Designing a small binder for a gamma-butyrobetaine hydroxylase-like domain

The target is a gammaproteobacterial protein containing a gamma-butyrobetaine hydroxylase-like N-terminal domain.

Target sequence: MDAPSALRNSRSETVLRLEWADGERQALSHARLRGACPCAQCKAARLRGVIATVDPDVRLERIALQGYGVQLVFSDGHERGIYPWDYLRELGGTP

We begin with a helical minibinder of 88 residues: MEELLSKLSEEALVDLLMEFEDIFWESPHSEFTEIFHRFLARIRSREEFVRYLAIFLQEIERFSPSDGGASSVAEFFYDKIREKLRER

Predicted starting complex, target first:
Amino acid sequence: MDAPSALRNSRSETVLRLEWADGERQALSHARLRGACPCAQCKAARLRGVIATVDPDVRLERIALQGYGVQLVFSDGHERGIYPWDYLRELGGTP
Amino acid sequence: MEELLSKLSEEALVDLLMEFEDIFWESPHSEFTEIFHRFLARIRSREEFVRYLAIFLQEIERFSPSDGGASSVAEFFYDKIREKLRER
Repeated sequence: MDAPSALRNSRSETVLRLEWADGERQALSHARLRGACPCAQCKAARLRGVIATVDPDVRLERIALQGYGVQLVFSDGHERGIYPWDYLRELGGTP
Repeated sequence: MEELLSKLSEEALVDLLMEFEDIFWESPHSEFTEIFHRFLARIRSREEFVRYLAIFLQEIERFSPSDGGASSVAEFFYDKIREKLRER
């Protein structure tokens, strides 16, 4: 999966905006991204049946490019989520 | 490999997942780090966990024999699995 043509974090709207090479545009709320974190800790919690409550006020504080996706660091200290581009596009395609 | 992994308890599988992520966090430029994170993102159930982990290990094994370091990496992951099988 190729990288998006644009990646913009809006702190005021609390959304991450993506534009893909084919022109598709997506806006993912910071809470949506946090709830979908694919790190091992979050996956383990889901497999154990722990229902996580996502703080609706969580903010995306830092984005680090990884070539195949992005590392997202959140205001709650969660930092290990690496989101591959195809995963991000899939998230934005599903309400 | 998938059959072998399916014998592990849920706790053992979670422990392996956490250990494997730690390894790749310490080695962010490894050629297998992208493959690992792509598989990790796909996991939504125990069955998918077992399936995708088995595929990941097959990829490491396939690219290992011609590189002493990669061969060592594959054996390291297999040793971790063998440890968990003894505990189950």

The site on the target includes P38 and C39, a helical stretch from A40 to R48, and a neighbouring surface formed by Y68, Q71, R80, I82, P84, D86 and Y87. All structures and binding effects here are computed predictions, not experimental findings. Every edit is made in the binder, on the best design so far, called the parent sequence.

Do M18I, F32L and L40I reduce affinity? M18 in helix 2 rests on target A40 and Q41. In helix 3, F32 has no stable contact and L40 meets target P38, C39 and K43.

Result: No, predicted affinity seems steady, and the parent sequence stays. I18 keeps target A40, while I40 shifts to target A40 and K43, adding a backbone hydrogen bond to K43. These aliphatic replacements apparently trade comparable contacts.

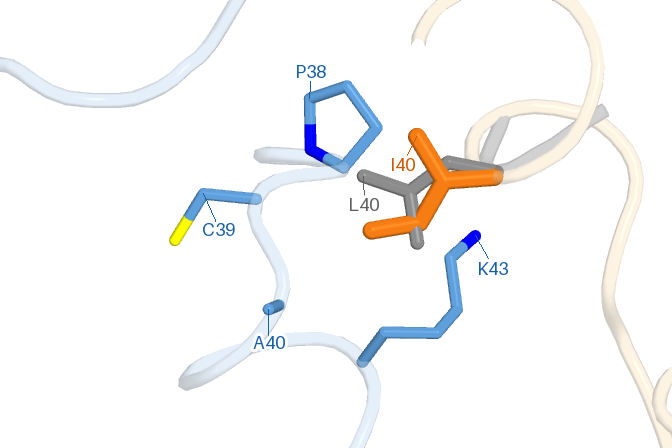
L40I beside target P38, C39, A40 and K43, with the old side chain gray, the new one orange and target residues blue. These views use one predicted model apiece and draw its polar contacts as dashes; the description keeps to bonds found in a majority of the models.

Does a design with E10Y and E21Y at least equal the parent sequence? In helix 2, E10 hydrogen-bonds to the target's R48 backbone, and E21 to its A40 backbone while forming a salt bridge with R80.

Result: Yes, it is predicted to match, but is not kept. Y10 lies against target L47 and R48, and Y21 against C39, A40 and R80. Aromatic packing and new backbone hydrogen bonds may offset the lost charge pair.

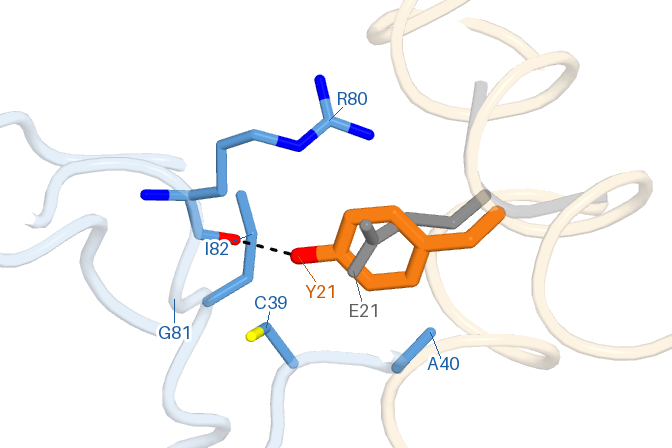
E21Y with target C39, A40, R80, G81 and I82.

Is binding better with V14L, H37Y and S64G? V14 in helix 2 touches target A44 and R48, H37 in helix 3 meets target I82 and hydrogen-bonds to Y68, and S64 sits in a loop without stable contacts.

Result: Yes, predicted binding is better, and all three edits carry forward. The longer L14 also reaches target L47, while Y37 packs against Y68 and I82 without the hydrogen bond. Fuller nonpolar coverage may help, though no edit is isolated.

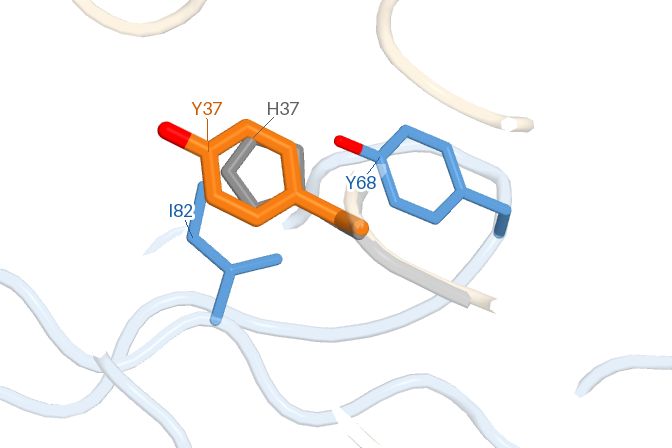
H37Y with target Y68 and I82.

Does E10L compromise binding? Binder E10 now only grazes target L47 and R48.

Result: No, it strengthens predicted binding and joins the parent sequence. L10 merely brushes target L47, so contacts do not explain the gain. Perhaps leucine suits that nonpolar neighbour better than a charge does.

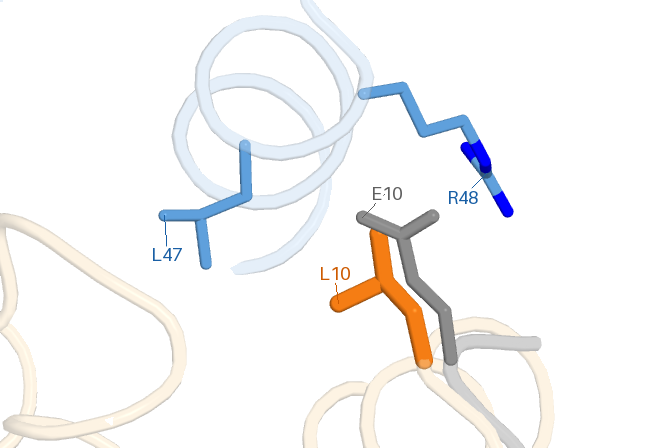
E10L near target L47 and R48.

Do Y37H and F49L lower affinity? Y37 lies against target Y68 and I82, and F49 in helix 4 skims target L47.

Result: No, computed affinity holds steady, and neither edit is adopted here. H37 regains its hydrogen bond to target Y68, and L49 remains peripheral. Either ring seems workable at position 37.

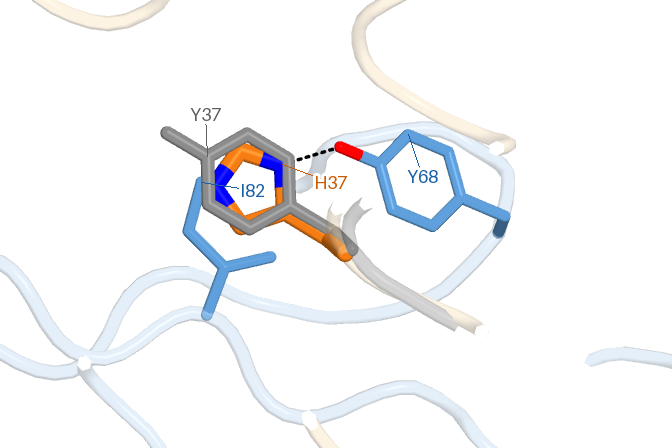
Y37H with target Y68 and I82.

Can M18I alone keep pace with the parent sequence? M18 now makes only glancing contact with target A40, A44 and R48.

Result: Yes, the prediction is a tie, so the parent sequence stands. I18 settles onto target A40 and Q41, but binder L40 loses a backbone hydrogen bond to target K43, possibly cancelling any benefit.

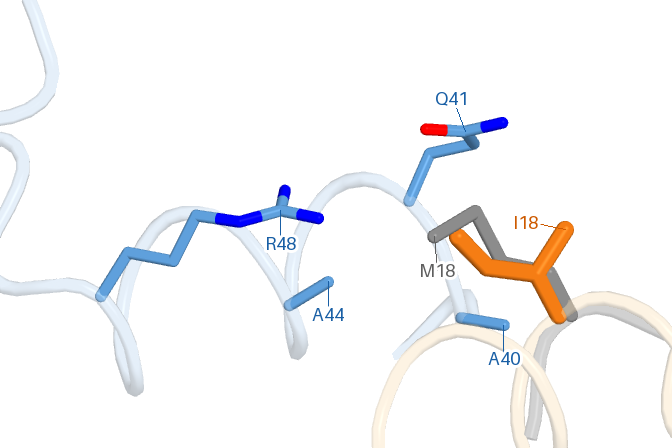
M18I with target A40, Q41, A44 and R48.

Does binding improve with M18I and F49L together? M18 lightly touches target A40, A44 and R48, as F49 does target L47.

Result: Yes, modelled binding improves, and both enter the parent sequence. I18 rests on target A40 and L49 stays marginal, while binder E11 gains packing against target R48, and binder E21 against C39. Neither edit brought a gain in earlier designs, so together they may seat helix 2 better.

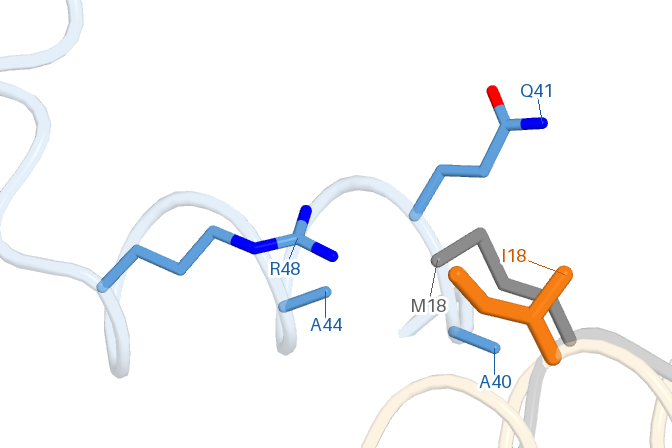
M18I among target A40, Q41, A44 and R48.

Is binding compromised by L40I and I43V? L40 covers target P38, C39 and A40, and the backbone of loop residue I43 hydrogen-bonds to target K43.

Result: Yes, predicted binding suffers, and both are dropped. Both new residues engage target K43, but I40 leaves the patch that leucine covered. That may be the cost, although L40I was tolerated in the first design.

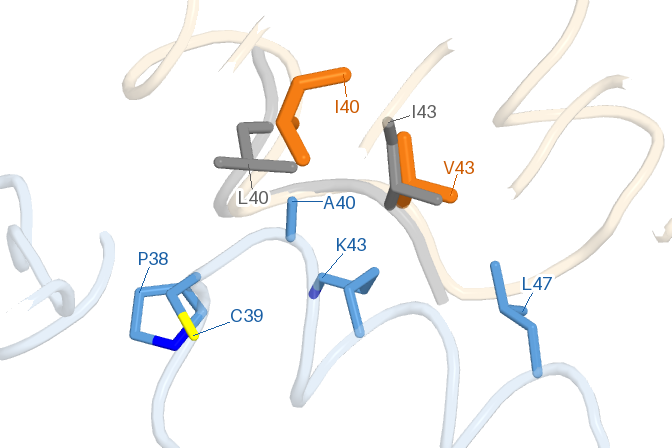
L40I and I43V with target P38, C39, A40, K43 and L47.

Do L10V, L14Q and E34D reduce affinity? L10 brushes target L47, L14 spans target A44, L47 and R48, and E34 in helix 3 leans on target Y68.

Result: Yes, predicted affinity falls, and the design is set aside. D34 keeps target Y68, and Q14 hydrogen-bonds to target A44 and R48, but positions 10 and 14 both lose L47. Binder E11 and R38 also lose their salt bridges to target R48 and D86. The new hydrogen bonds apparently cannot cover these losses.

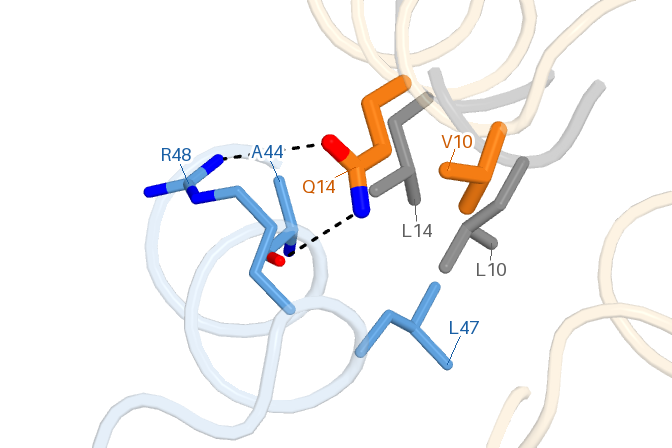
L14Q and L10V near target A44, L47 and R48.

We want a binder no weaker than the parent sequence: does S27M qualify? S27 is a loop residue with no lasting target contact.

Result: No, it is predicted to fall far short and is discarded. The pose shifts, with M27 grazing target L65. Binder E21 loses its salt bridge to target R80, and binder W25 loses Q71. Serine may help shape the loop that positions the helices.

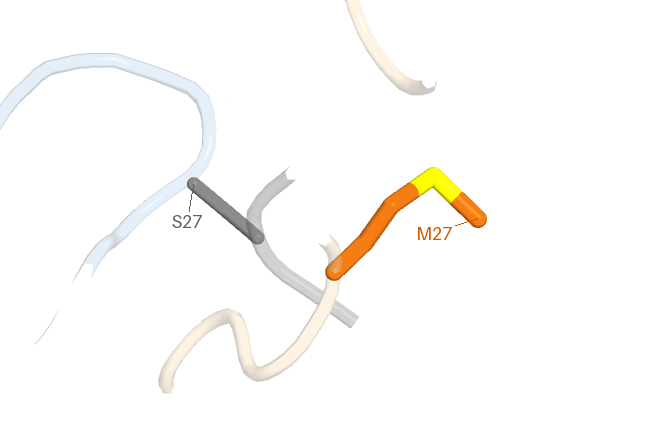
S27M, with the old binder laid onto the new pose and no target residue close enough to draw.

Does the binder do better with E11T? E11 in helix 2 lies along target R48 and forms a salt bridge with it.

Result: No, predicted binding is far worse, so E11 stays. No reliable pose emerges, leaving no contacts to inspect. Threonine is short, uncharged and less suited to helices, any of which could matter.

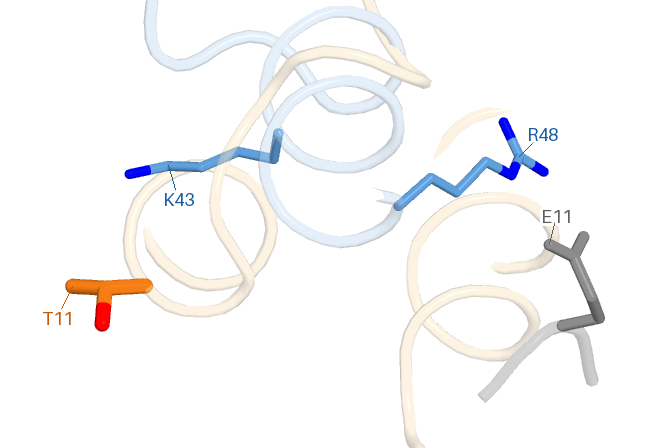
E11T laid onto the earlier pose, with target K43 and R48.

Do L14A, W25F and I43T compromise binding? L14 covers target A44, L47 and R48, W25 in helix 2 spans target Q71, R80 and I82, and I43 bonds through its backbone to target K43.

Result: Yes, computed binding weakens, and none is kept. T43 preserves the backbone bond, but A14 hardly reaches the target and F25 retains only target R80. The smaller side chains probably leave too much surface uncovered.

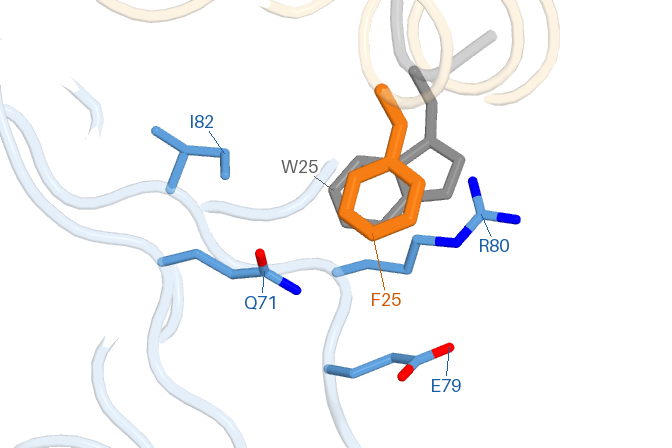
W25F with target Q71, E79, R80 and I82.

Is affinity reduced by L10I, L14M and A41T? L10 skims target L47, and L14 meets target A44, L47 and R48. A41 in helix 3 nestles against target P84 and Y87, its backbone hydrogen-bonded to target K43.

Result: Yes, affinity is expected to drop, and the parent sequence remains. I10 makes no stable contact, while M14 keeps leucine's partners. T41 adds target P38 but loses the K43 bond, and salt bridges to target R80 and E90 vanish. A branched side chain may be too bulky here.

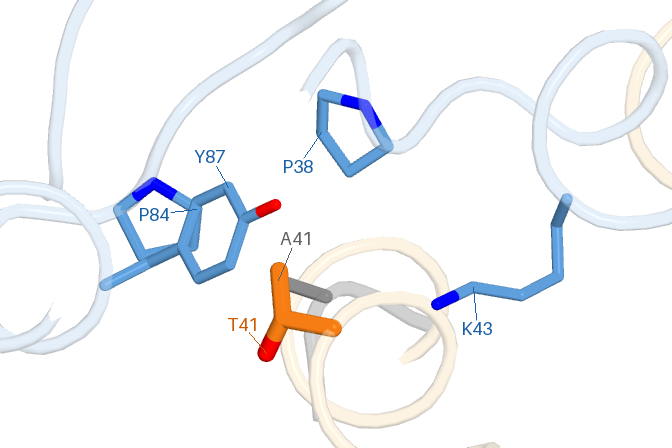
A41T with target P38, K43, P84 and Y87.

Do F32L, A41V and I43V match or beat the parent sequence? F32 has no stable contact, A41 sits against target P84 and Y87, and both A41 and I43 make backbone bonds to target K43.

Result: No, the design falls short in the prediction and is rejected. V43 keeps its bond, but V41, like threonine, reaches target P38 and loses K43, and the salt bridge to R80 goes again. This repetition suggests crowding at position 41, though that edit is not isolated.

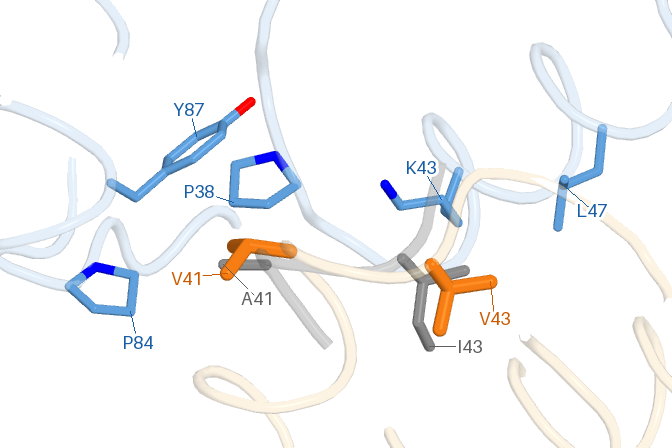
A41V and I43V with target P38, K43, L47, P84 and Y87.

Does E34D alone improve binding? Binder E34 rests against target Y68.

Result: No, predicted binding is about the same, and E34 stays. D34 still touches target Y68, while binder R38 and R44 lose their salt bridges to target D86 and E90. Those pairs seem dispensable, and the earlier decline with L10V, L14Q and E34D more likely arose at position 10 or 14.

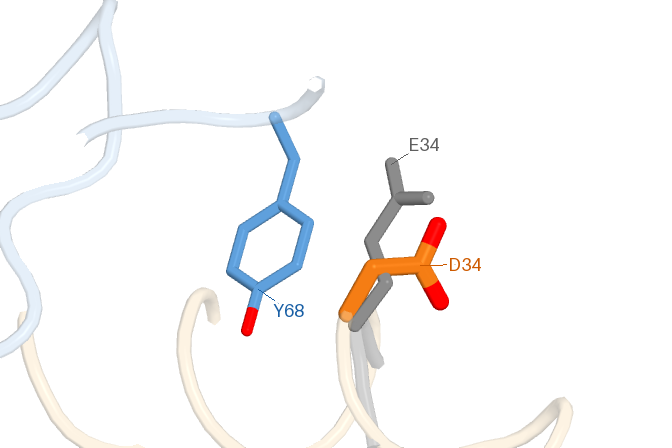
E34D beside target Y68.

Do I18Y, T33M and S45F impair binding? I18 sits on target A40, T33 in helix 3 grazes target Y68, and loop residue S45 grazes target L47.

Result: Yes, modelled binding declines, and none carries forward. M33 and F45 remain marginal. Y18 adds target A44 and a hydrogen bond to R48, but binder E11 and E21 lose packing against target R48 and C39. The large ring may unsettle helix 2.

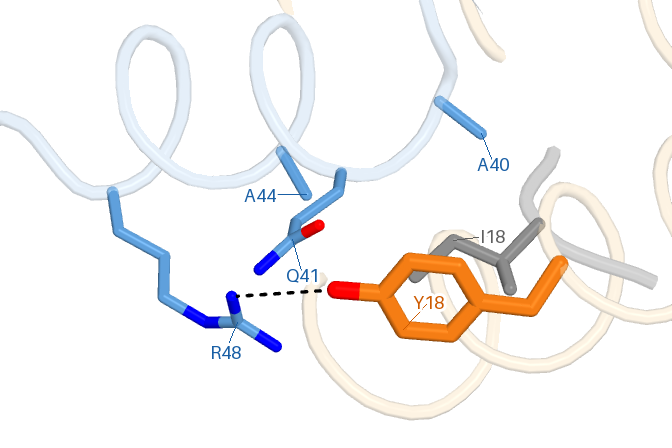
I18Y with target A40, Q41, A44 and R48.

Do E11W, L14T and A41D reduce affinity? E11 pairs with target R48, L14 covers target A44, L47 and R48, and A41 meets target K43, P84 and Y87.

Result: Yes, predicted affinity drops sharply, with no trustworthy pose, and the design is discarded. It removes a charge pair, shrinks a nonpolar contact and puts a charge in a snug spot. Any of these could be responsible.

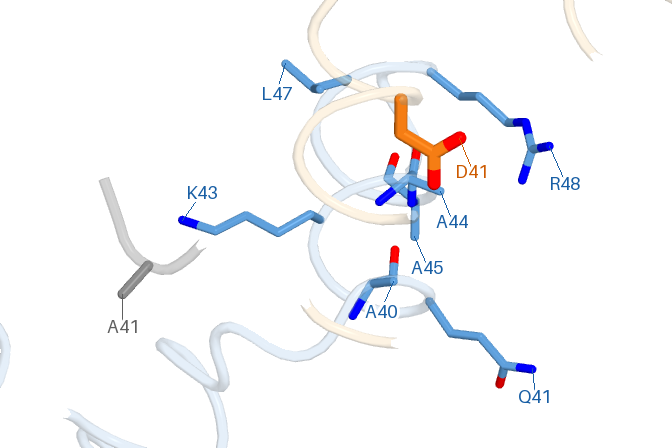
A41D laid onto the earlier pose, with target A40, Q41, K43, A44, A45, L47 and R48.

The best design carries E10L, V14L, M18I, H37Y, F49L and S64G. It is predicted to bind far better than the start, with a confidently modelled interface.

Final sequence: MEELLSKLSLEALLDLLIEFEDIFWESPHSEFTEIFYRFLARIRSREELVRYLAIFLQEIERFGPSDGGASSVAEFFYDKIREKLRER

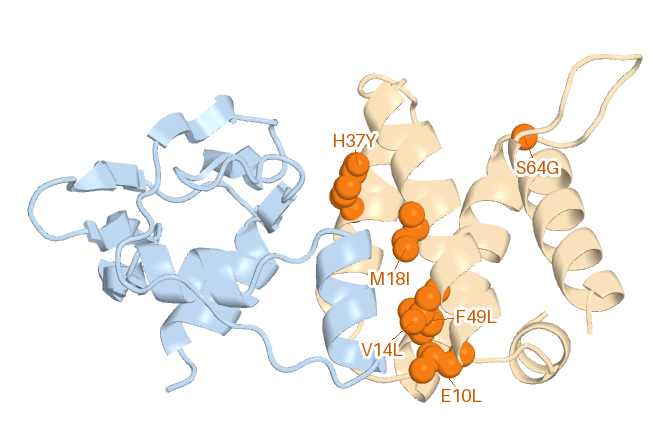
The final complex, target pale blue and binder pale orange, with side chains that differ from the start as orange spheres.

What does this target want from a binder? Along helix 2, the predictions favor glutamate at 11 opposite target R48, leucine at 14 across target A44, L47 and R48, and aliphatic residues at 17 and 18 over target A40, with leucine at the fringe position 10. Binder E21 and D22 pair with target R80, and the broad ring of W25 spans target Q71, R80 and I82.

Along helix 3, the predictions favor tyrosine or histidine at 37 against target Y68 and I82, leucine at 40 over target P38, C39 and A40, and a small alanine at 41 against target P84 and Y87. The binder backbone at 41 and 43 holds target K43.

They argue most clearly against threonine at 11 and methionine in place of the loop serine at 27. Less certainly, because these edits came in groups, they disfavor small or polar residues at 14, a smaller ring at 25, and added bulk at 18 or 41.